Biochemist: The target is the mRNA interferase HigB from Endozoicomonas: MHIIAKKKFVEATQKHPRYADAIMETYQVLSKGSFTDTHVLQRIFKSLERFRYDKDAYIIDISGNHMRLIGIFYFKSQKVFIKHIVDHKEYDQIIKRCRKGGKL

The starting binder is a nanobody, numbered sequentially along its chain: QVQLQESGGGLVQAGGSLRLSCAASGRDFSDFVIGWFRQAPGKEREFVAAINLYVGITKYVDSVKGRFTISRDNSKNTVYLEMNSLKPEDTAVYYCGALEGFTSGISNPEYYEYWGQGTQVTVSS

Structure prediction before any mutation:
Amino acid sequence: MHIIAKKKFVEATQKHPRYADAIMETYQVLSKGSFTDTHVLQRIFKSLERFRYDKDAYIIDISGNHMRLIGIFYFKSQKVFIKHIVDHKEYDQIIKRCRKGGKL
Amino acid sequence: QVQLQESGGGLVQAGGSLRLSCAASGRDFSDFVIGWFRQAPGKEREFVAAINLYVGITKYVDSVKGRFTISRDNSKNTVYLEMNSLKPEDTAVYYCGALEGFTSGISNPEYYEYWGQGTQVTVSS
């Protein structure tokens, strides 16, 4: 898929160097893969969950439950917009914000 | 009932070449990673190379880069490890492993669900 943007992954590796290899491995698979729908995507990324507060947003775990990627997936155009690549603490803050109607 | 069978091991002189095969059966492997690992006597099983069959991305340990090539046949049922410029340090039992889907850290043997029985590679001086 076309990743908008790789910069989000690079920034996440700098902020979380312990998980840098896992973050970049996730980038490589998403970038090289053609995922026609959520079922195809979930066969490869078994942790795939729908993000409750946005219809096209999905969550992928990175390095088990240590890091989470939240992205907007457009399967027809094969594009994904990376919103967040964060640890569990920051993820809980995003959930809290979105539950109250805040911006993703 | 997934089964992996390694073949192609043997005795070879330093500087020589071997091609290992990992034949996979029992299911569709199109969503798998196939990895090669090796274990020398008294050492832990170490990562050599892997290929994910869903996007064709390869990974190598630094010590084999430029000497080893991982590849697959068109059916994706057989994965090869072409080993060139072999050194005595490459002497080990070589195992293929299989891992379904994406997992971070495909160099970690603990994530692999299925293993072959191994094939001996011996490199003499």

Where do they meet?

Structural biologist: Mainly along the target helix carrying Glu25, Val29 and Lys32, and the nearby stretch from Arg43 to Lys46. Every structure and binding outcome here is computed, not measured. We compare each mutant with the reference, the best design so far.

Biochemist: In the binder's CDR2, Tyr54 packs against target Val29 and Ile44, and Ile57 against Gln28, Val29 and Lys32. True or false: Tyr54 to Met with Ile57 to Val would outperform the starting design.

Structural biologist: False, it is predicted to underperform. Val57 keeps the same partners, while Met54 holds Ile44 but loses Val29. Reduced packing may be responsible, though the mutations aren't separated.

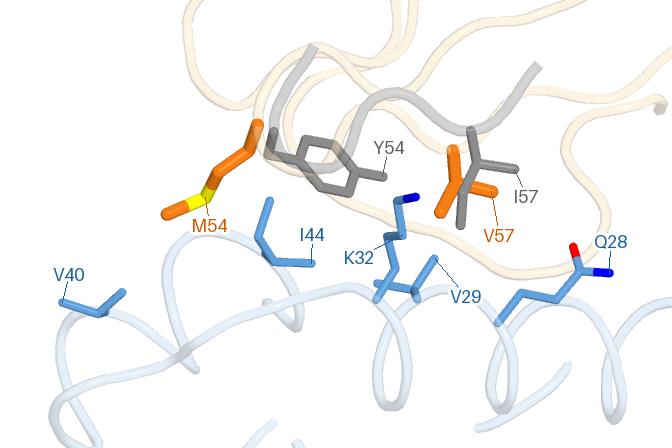
Tyr54 to Met and Ile57 to Val near Gln28, Val29, Lys32 and Ile44, with old side chains gray, new ones orange and target residues blue. Dashes in these pictures mark polar contacts in a single prediction; only those that persist from model to model count as bonds in the text.

Biochemist: In CDR3, Ile106 grazes target Glu25, and Tyr111 has no steady contact. Up, down or flat for Ile106 to Leu with Tyr111 to Ile?

Structural biologist: Predicted binding goes up, making this the reference. Leu106 packs against Glu25 and hydrogen-bonds to it through its own backbone, while Ile111 makes no lasting contact. Leucine's later branch point may fit better, but either mutation could contribute.

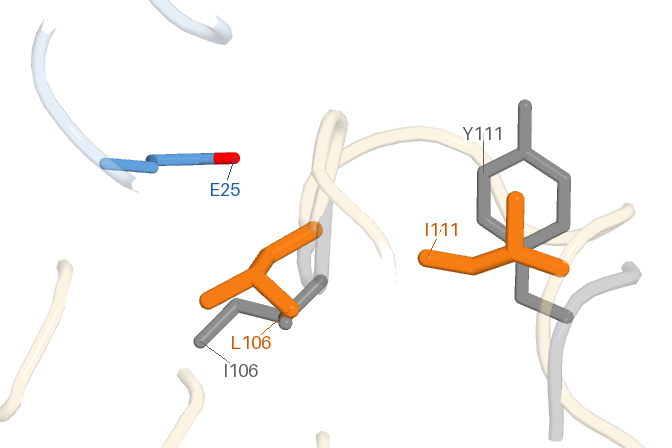
Ile106 to Leu and Tyr111 to Ile, shown with target Glu25.

Biochemist: The backbone of binder Gly105 also hydrogen-bonds to Glu25. Would Gly105 to Leu be an upgrade?

Structural biologist: No, a large predicted downgrade. Leu105 merely brushes target Ser63, and both 105 and 106 lose hold of Glu25. The loop probably needs glycine's small size or backbone freedom.

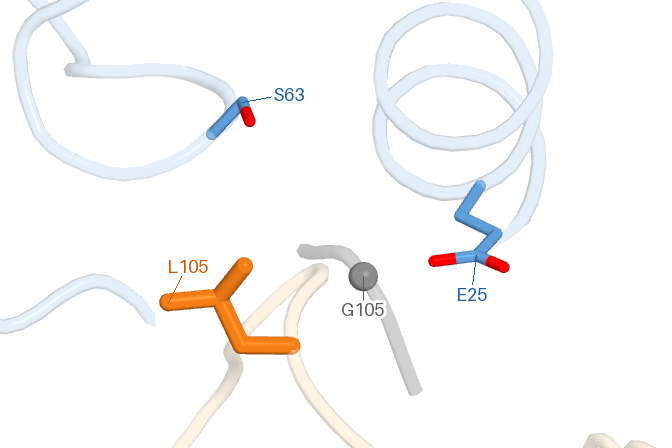
Gly105 to Leu near target Glu25 and Ser63.

Biochemist: CDR1's Asp31 forms a salt bridge with target Arg43 and rests against Ile44. CDR3's Glu113 has no stable partner. Would Asp31 to Glu with Glu113 to Asp make binding worse or better?

Structural biologist: Better, by prediction, and both carry forward. Glu31 keeps both contacts, Asp113 pairs with target Lys46, and binder Lys59 gains a salt bridge to Asp21. Improved charge pairing is plausible, though neither mutation can take sole credit.

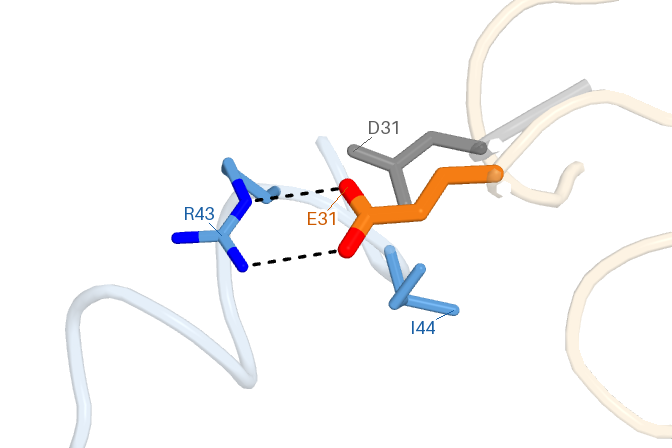
Asp31 to Glu beside target Arg43 and Ile44.

Biochemist: Binder Tyr54 now hydrogen-bonds to the target's Ser34 backbone and packs against Phe35 and Ile44. CDR3's Gly101 skims Arg43 and Ile44. How does Tyr54 to Ser with Gly101 to Glu alter the interaction?

Structural biologist: It is greatly diminished in the prediction, with no reliable binding arrangement to inspect. Losing the ring, crowding position 101, or both could be responsible.

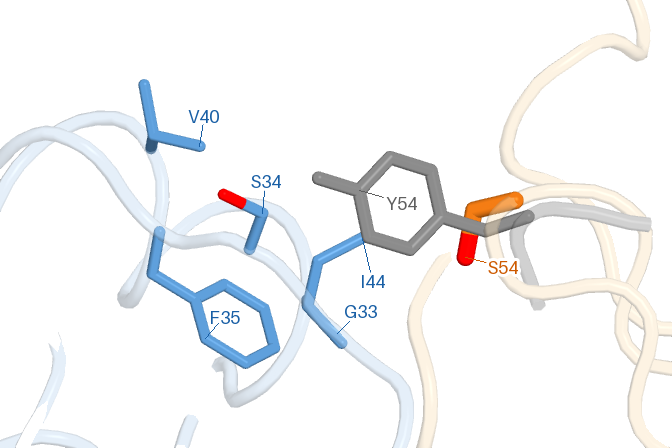
Tyr54 to Ser near target Ser34, Phe35 and Ile44.

Biochemist: In CDR3, Leu99 lightly touches target Lys46, and Glu100's backbone hydrogen-bonds to it. Would Leu99 to Tyr with Glu100 to Val help or hurt?

Structural biologist: Hurt badly, the prediction says. Tyr99 finds no steady partner, Val100 only grazes Lys46, and Tyr54 loses Ser34 and Phe35. Removing an acid beside a lysine may matter, as may a wider shift in fit.

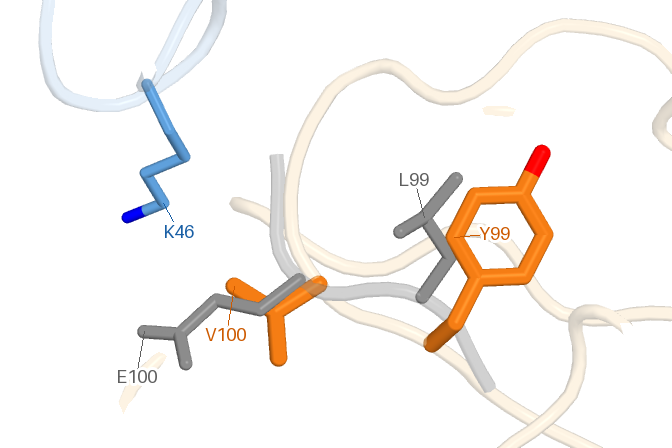
Leu99 to Tyr and Glu100 to Val near target Lys46.

Biochemist: CDR2's Asn52 just reaches target Val29. True or false: Asn52 to Ala with Glu100 to Gly, again changing that Lys46 partner, would beat the reference.

Structural biologist: False, it is expected to bind less well. Ala52 makes no steady contact, and Gly100 loses the hydrogen bond. That bond uses backbone, so glutamate may help position the loop, though Ala52 could share the blame.

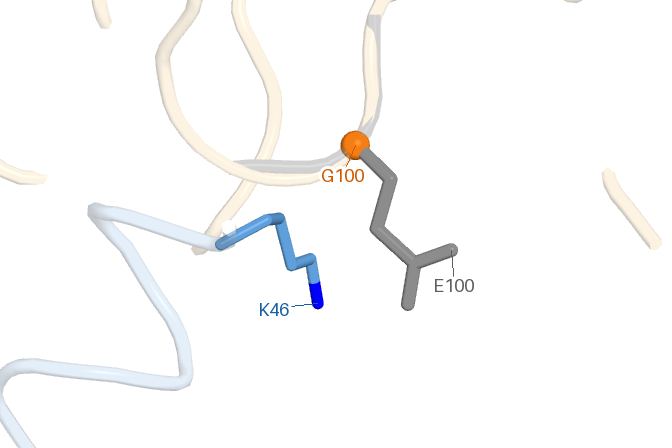
Glu100 to Gly beside target Lys46.

Biochemist: Take Tyr54 to Asp alone, at the position touching target Ser34, Phe35 and Ile44. Up, down or flat?

Structural biologist: Sharply down in the prediction, with no trustworthy placement of the binder. A short, charged side chain probably suits those hydrophobic neighbours poorly.

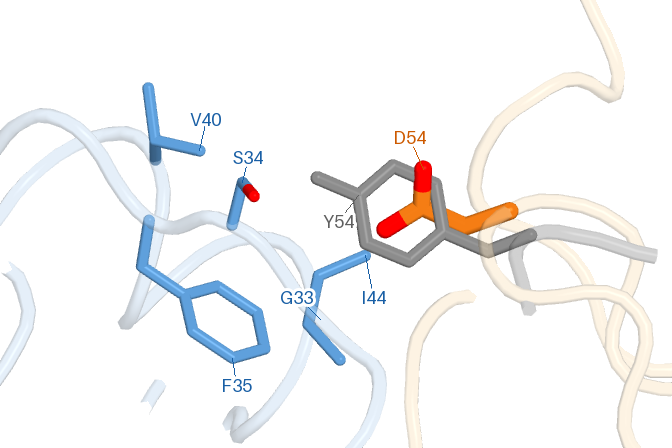
Tyr54 to Asp near target Ser34, Phe35 and Ile44.

Biochemist: Suppose we combine Tyr54 to Ser, at that same patch, with Ile57 to Val, where isoleucine touches target Gln28 and Lys32. An upgrade?

Structural biologist: No, a predicted downgrade. Val57 retains both partners, but Ser54 keeps only a glancing contact with Ile44. The drop is smaller than with Ser54 and Glu101, hinting that Glu101 added harm or Val57 compensates.

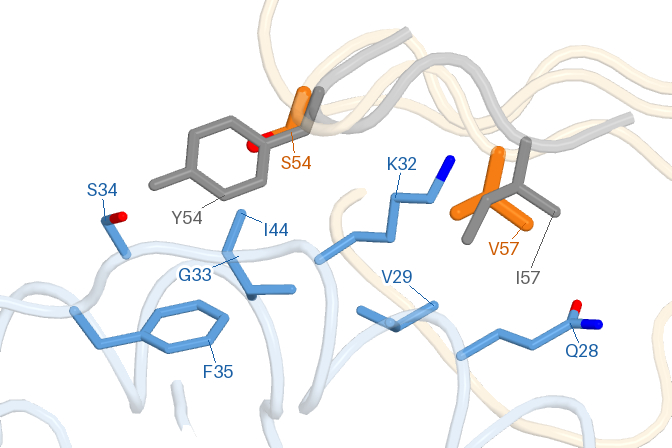
Tyr54 to Ser and Ile57 to Val near target Gln28, Lys32, Phe35 and Ile44.

Biochemist: Would Tyr54 to Met by itself, facing Ser34, Phe35 and Ile44, be worse or better?

Structural biologist: Much worse, as modelled. Met54 packs against Ile44 but loses the other two, and the Lys59 bridge to target Asp21 disappears. Hydrophobicity alone seems insufficient without tyrosine's ring and hydroxyl.

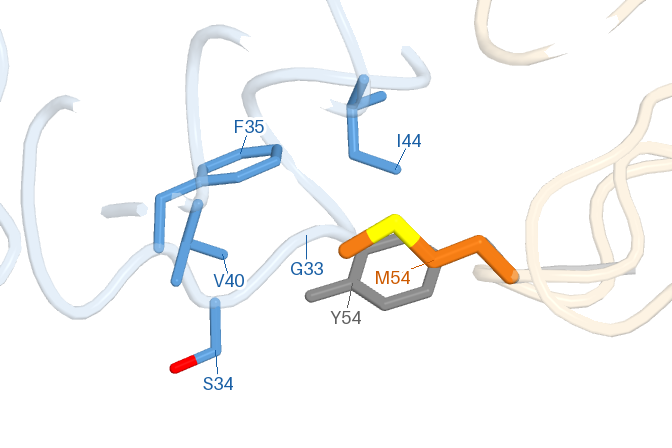
Tyr54 to Met near target Ser34, Phe35 and Ile44.

Biochemist: Next, Tyr54 to Arg at that patch, plus Leu106 to Ile where leucine holds target Glu25. How does the interaction change?

Structural biologist: It is predicted to be severely diminished, and no convincing complex emerges. Arginine might be repelled by target Arg43, and isoleucine might loosen the grip on Glu25, but we can't separate them.

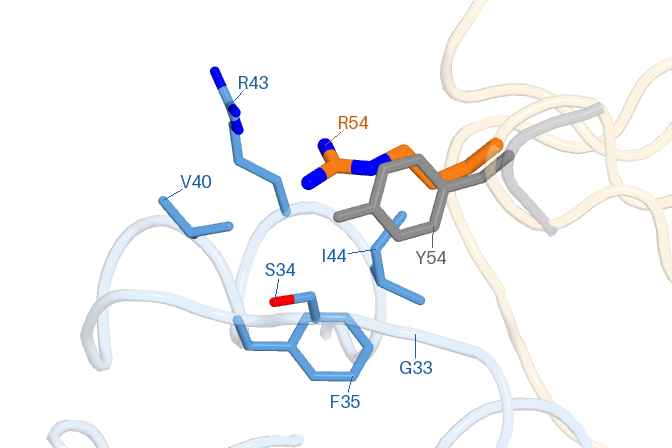
Tyr54 to Arg near target Phe35, Arg43 and Ile44.

Biochemist: CDR3's Phe102 packs among target Glu25, Thr26, Val29, Ile44 and Phe45, with a backbone-to-backbone hydrogen bond to Ile44. Would Phe102 to His help or hurt?

Structural biologist: It is predicted to hurt greatly. His102 keeps all those contacts except Thr26, while Tyr54 loses Ser34 and Phe35. A smaller, more polar ring probably fills this largely hydrophobic pocket less well.

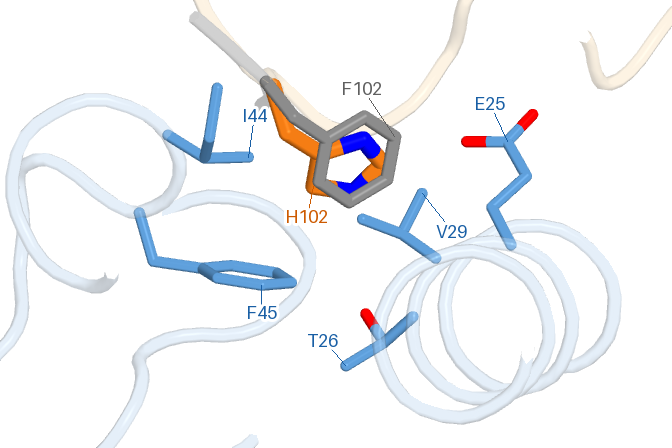
Phe102 to His among target Glu25, Thr26, Val29, Ile44 and Phe45.

Biochemist: Binder Glu31 pairs with Arg43 and touches Ile44, and Gly101 brushes both. True or false: Glu31 to Met with Gly101 to Pro would outperform the reference.

Structural biologist: False, it falls far behind in the prediction, without a dependable bound structure. Methionine cannot form the salt bridge, and proline constrains the backbone beside Phe102. Either could explain it.

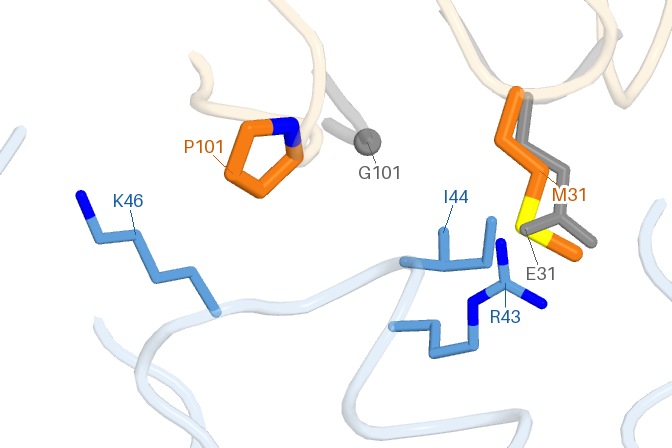
Glu31 to Met and Gly101 to Pro near target Arg43, Ile44 and Lys46.

Biochemist: Now Tyr54 to Trp, by Ser34, Phe35 and Ile44, with Gly101 to Asp, by Arg43 and Ile44. Up, down or flat?

Structural biologist: Predicted binding is far down, and the binder's placement is uncertain. Every mutant replacing Gly101 has behaved this way, suggesting little room there. Each carries another mutation, though, so tryptophan's own effect is unknown.

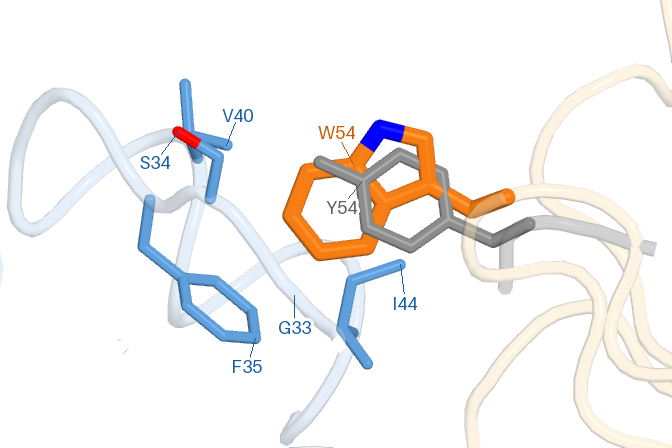
Tyr54 to Trp near target Ser34, Phe35 and Ile44.

Biochemist: Suppose we make only Asn52 to Val, where the binder's asparagine grazes target Val29. An upgrade?

Structural biologist: Yes, a predicted upgrade, and the new reference. Val52 packs against Val29, and binder Ile57 regains contact with it. Replacing a polar amide with a small hydrophobic group likely completes the cluster around that valine.

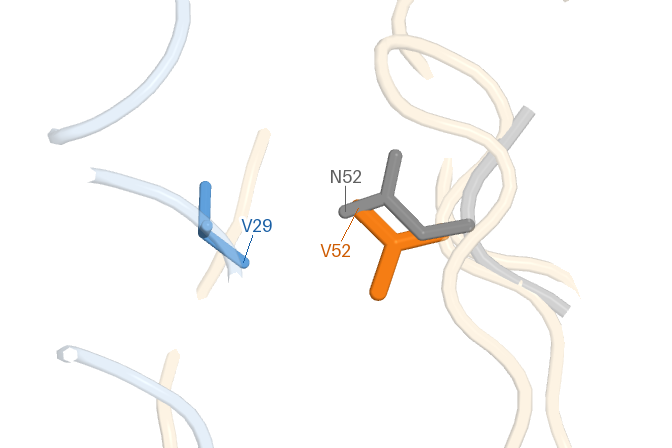
Asn52 to Val beside target Val29.

Biochemist: Tyr54 still touches target Ser34, Phe35 and Ile44. Would Tyr54 to Lys be worse or better?

Structural biologist: Worse, by prediction. Lys54 keeps only the Ile44 packing and brings positive charge close to target Arg43. Both probably cost something, although the contacts don't explain why methionine's drop was larger.

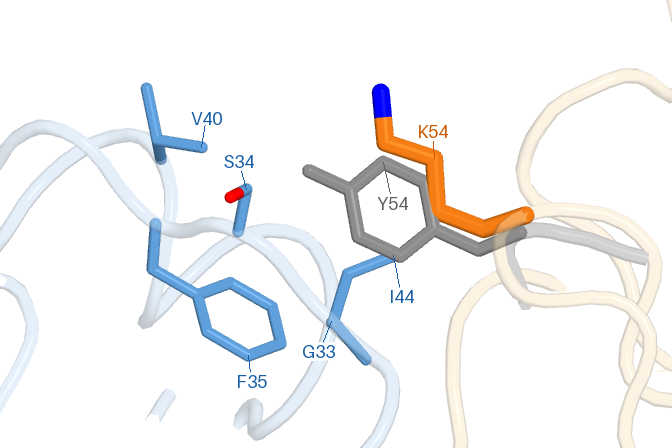
Tyr54 to Lys near target Ser34, Phe35 and Ile44.

Biochemist: Which design is best overall?

Structural biologist: The one carrying Asp31 to Glu, Asn52 to Val, Ile106 to Leu, Tyr111 to Ile and Glu113 to Asp. It is predicted to bind far better than the start, with a confidently modelled interface: QVQLQESGGGLVQAGGSLRLSCAASGRDFSEFVIGWFRQAPGKEREFVAAIVLYVGITKYVDSVKGRFTISRDNSKNTVYLEMNSLKPEDTAVYYCGALEGFTSGLSNPEIYDYWGQGTQVTVSS

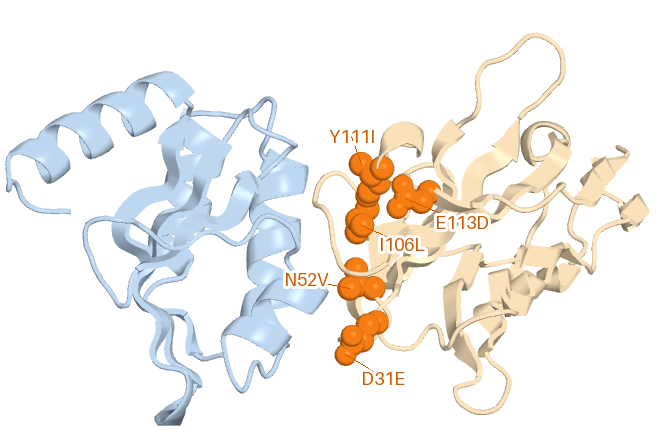
The final complex, with the target pale blue, the binder pale orange and changed side chains as orange spheres.

Biochemist: So what does this target want from a binder?

Structural biologist: The predictions favor a hydrophobic centre. Binder Phe102 fills the pocket by target Val29, Ile44 and Phe45, while Val52, Val55 and Ile57 surround Val29. Tyr54 supplies a ring for Phe35 and Ile44 and a hydrogen bond to Ser34. Gly105 and Leu106 offer their backbones to Glu25.

Around that centre, they favor complementary charges: binder Glu31 for Arg43, Glu100 near Lys46, and Lys59 for Asp21 and Glu25. Asp113's bridge is less certain, since it isn't among the final model's main contacts. They argue against replacing Tyr54, making position 102 more polar or adding bulk at 105, and, more tentatively, against replacing Gly101 or removing the acids at 31 and 100.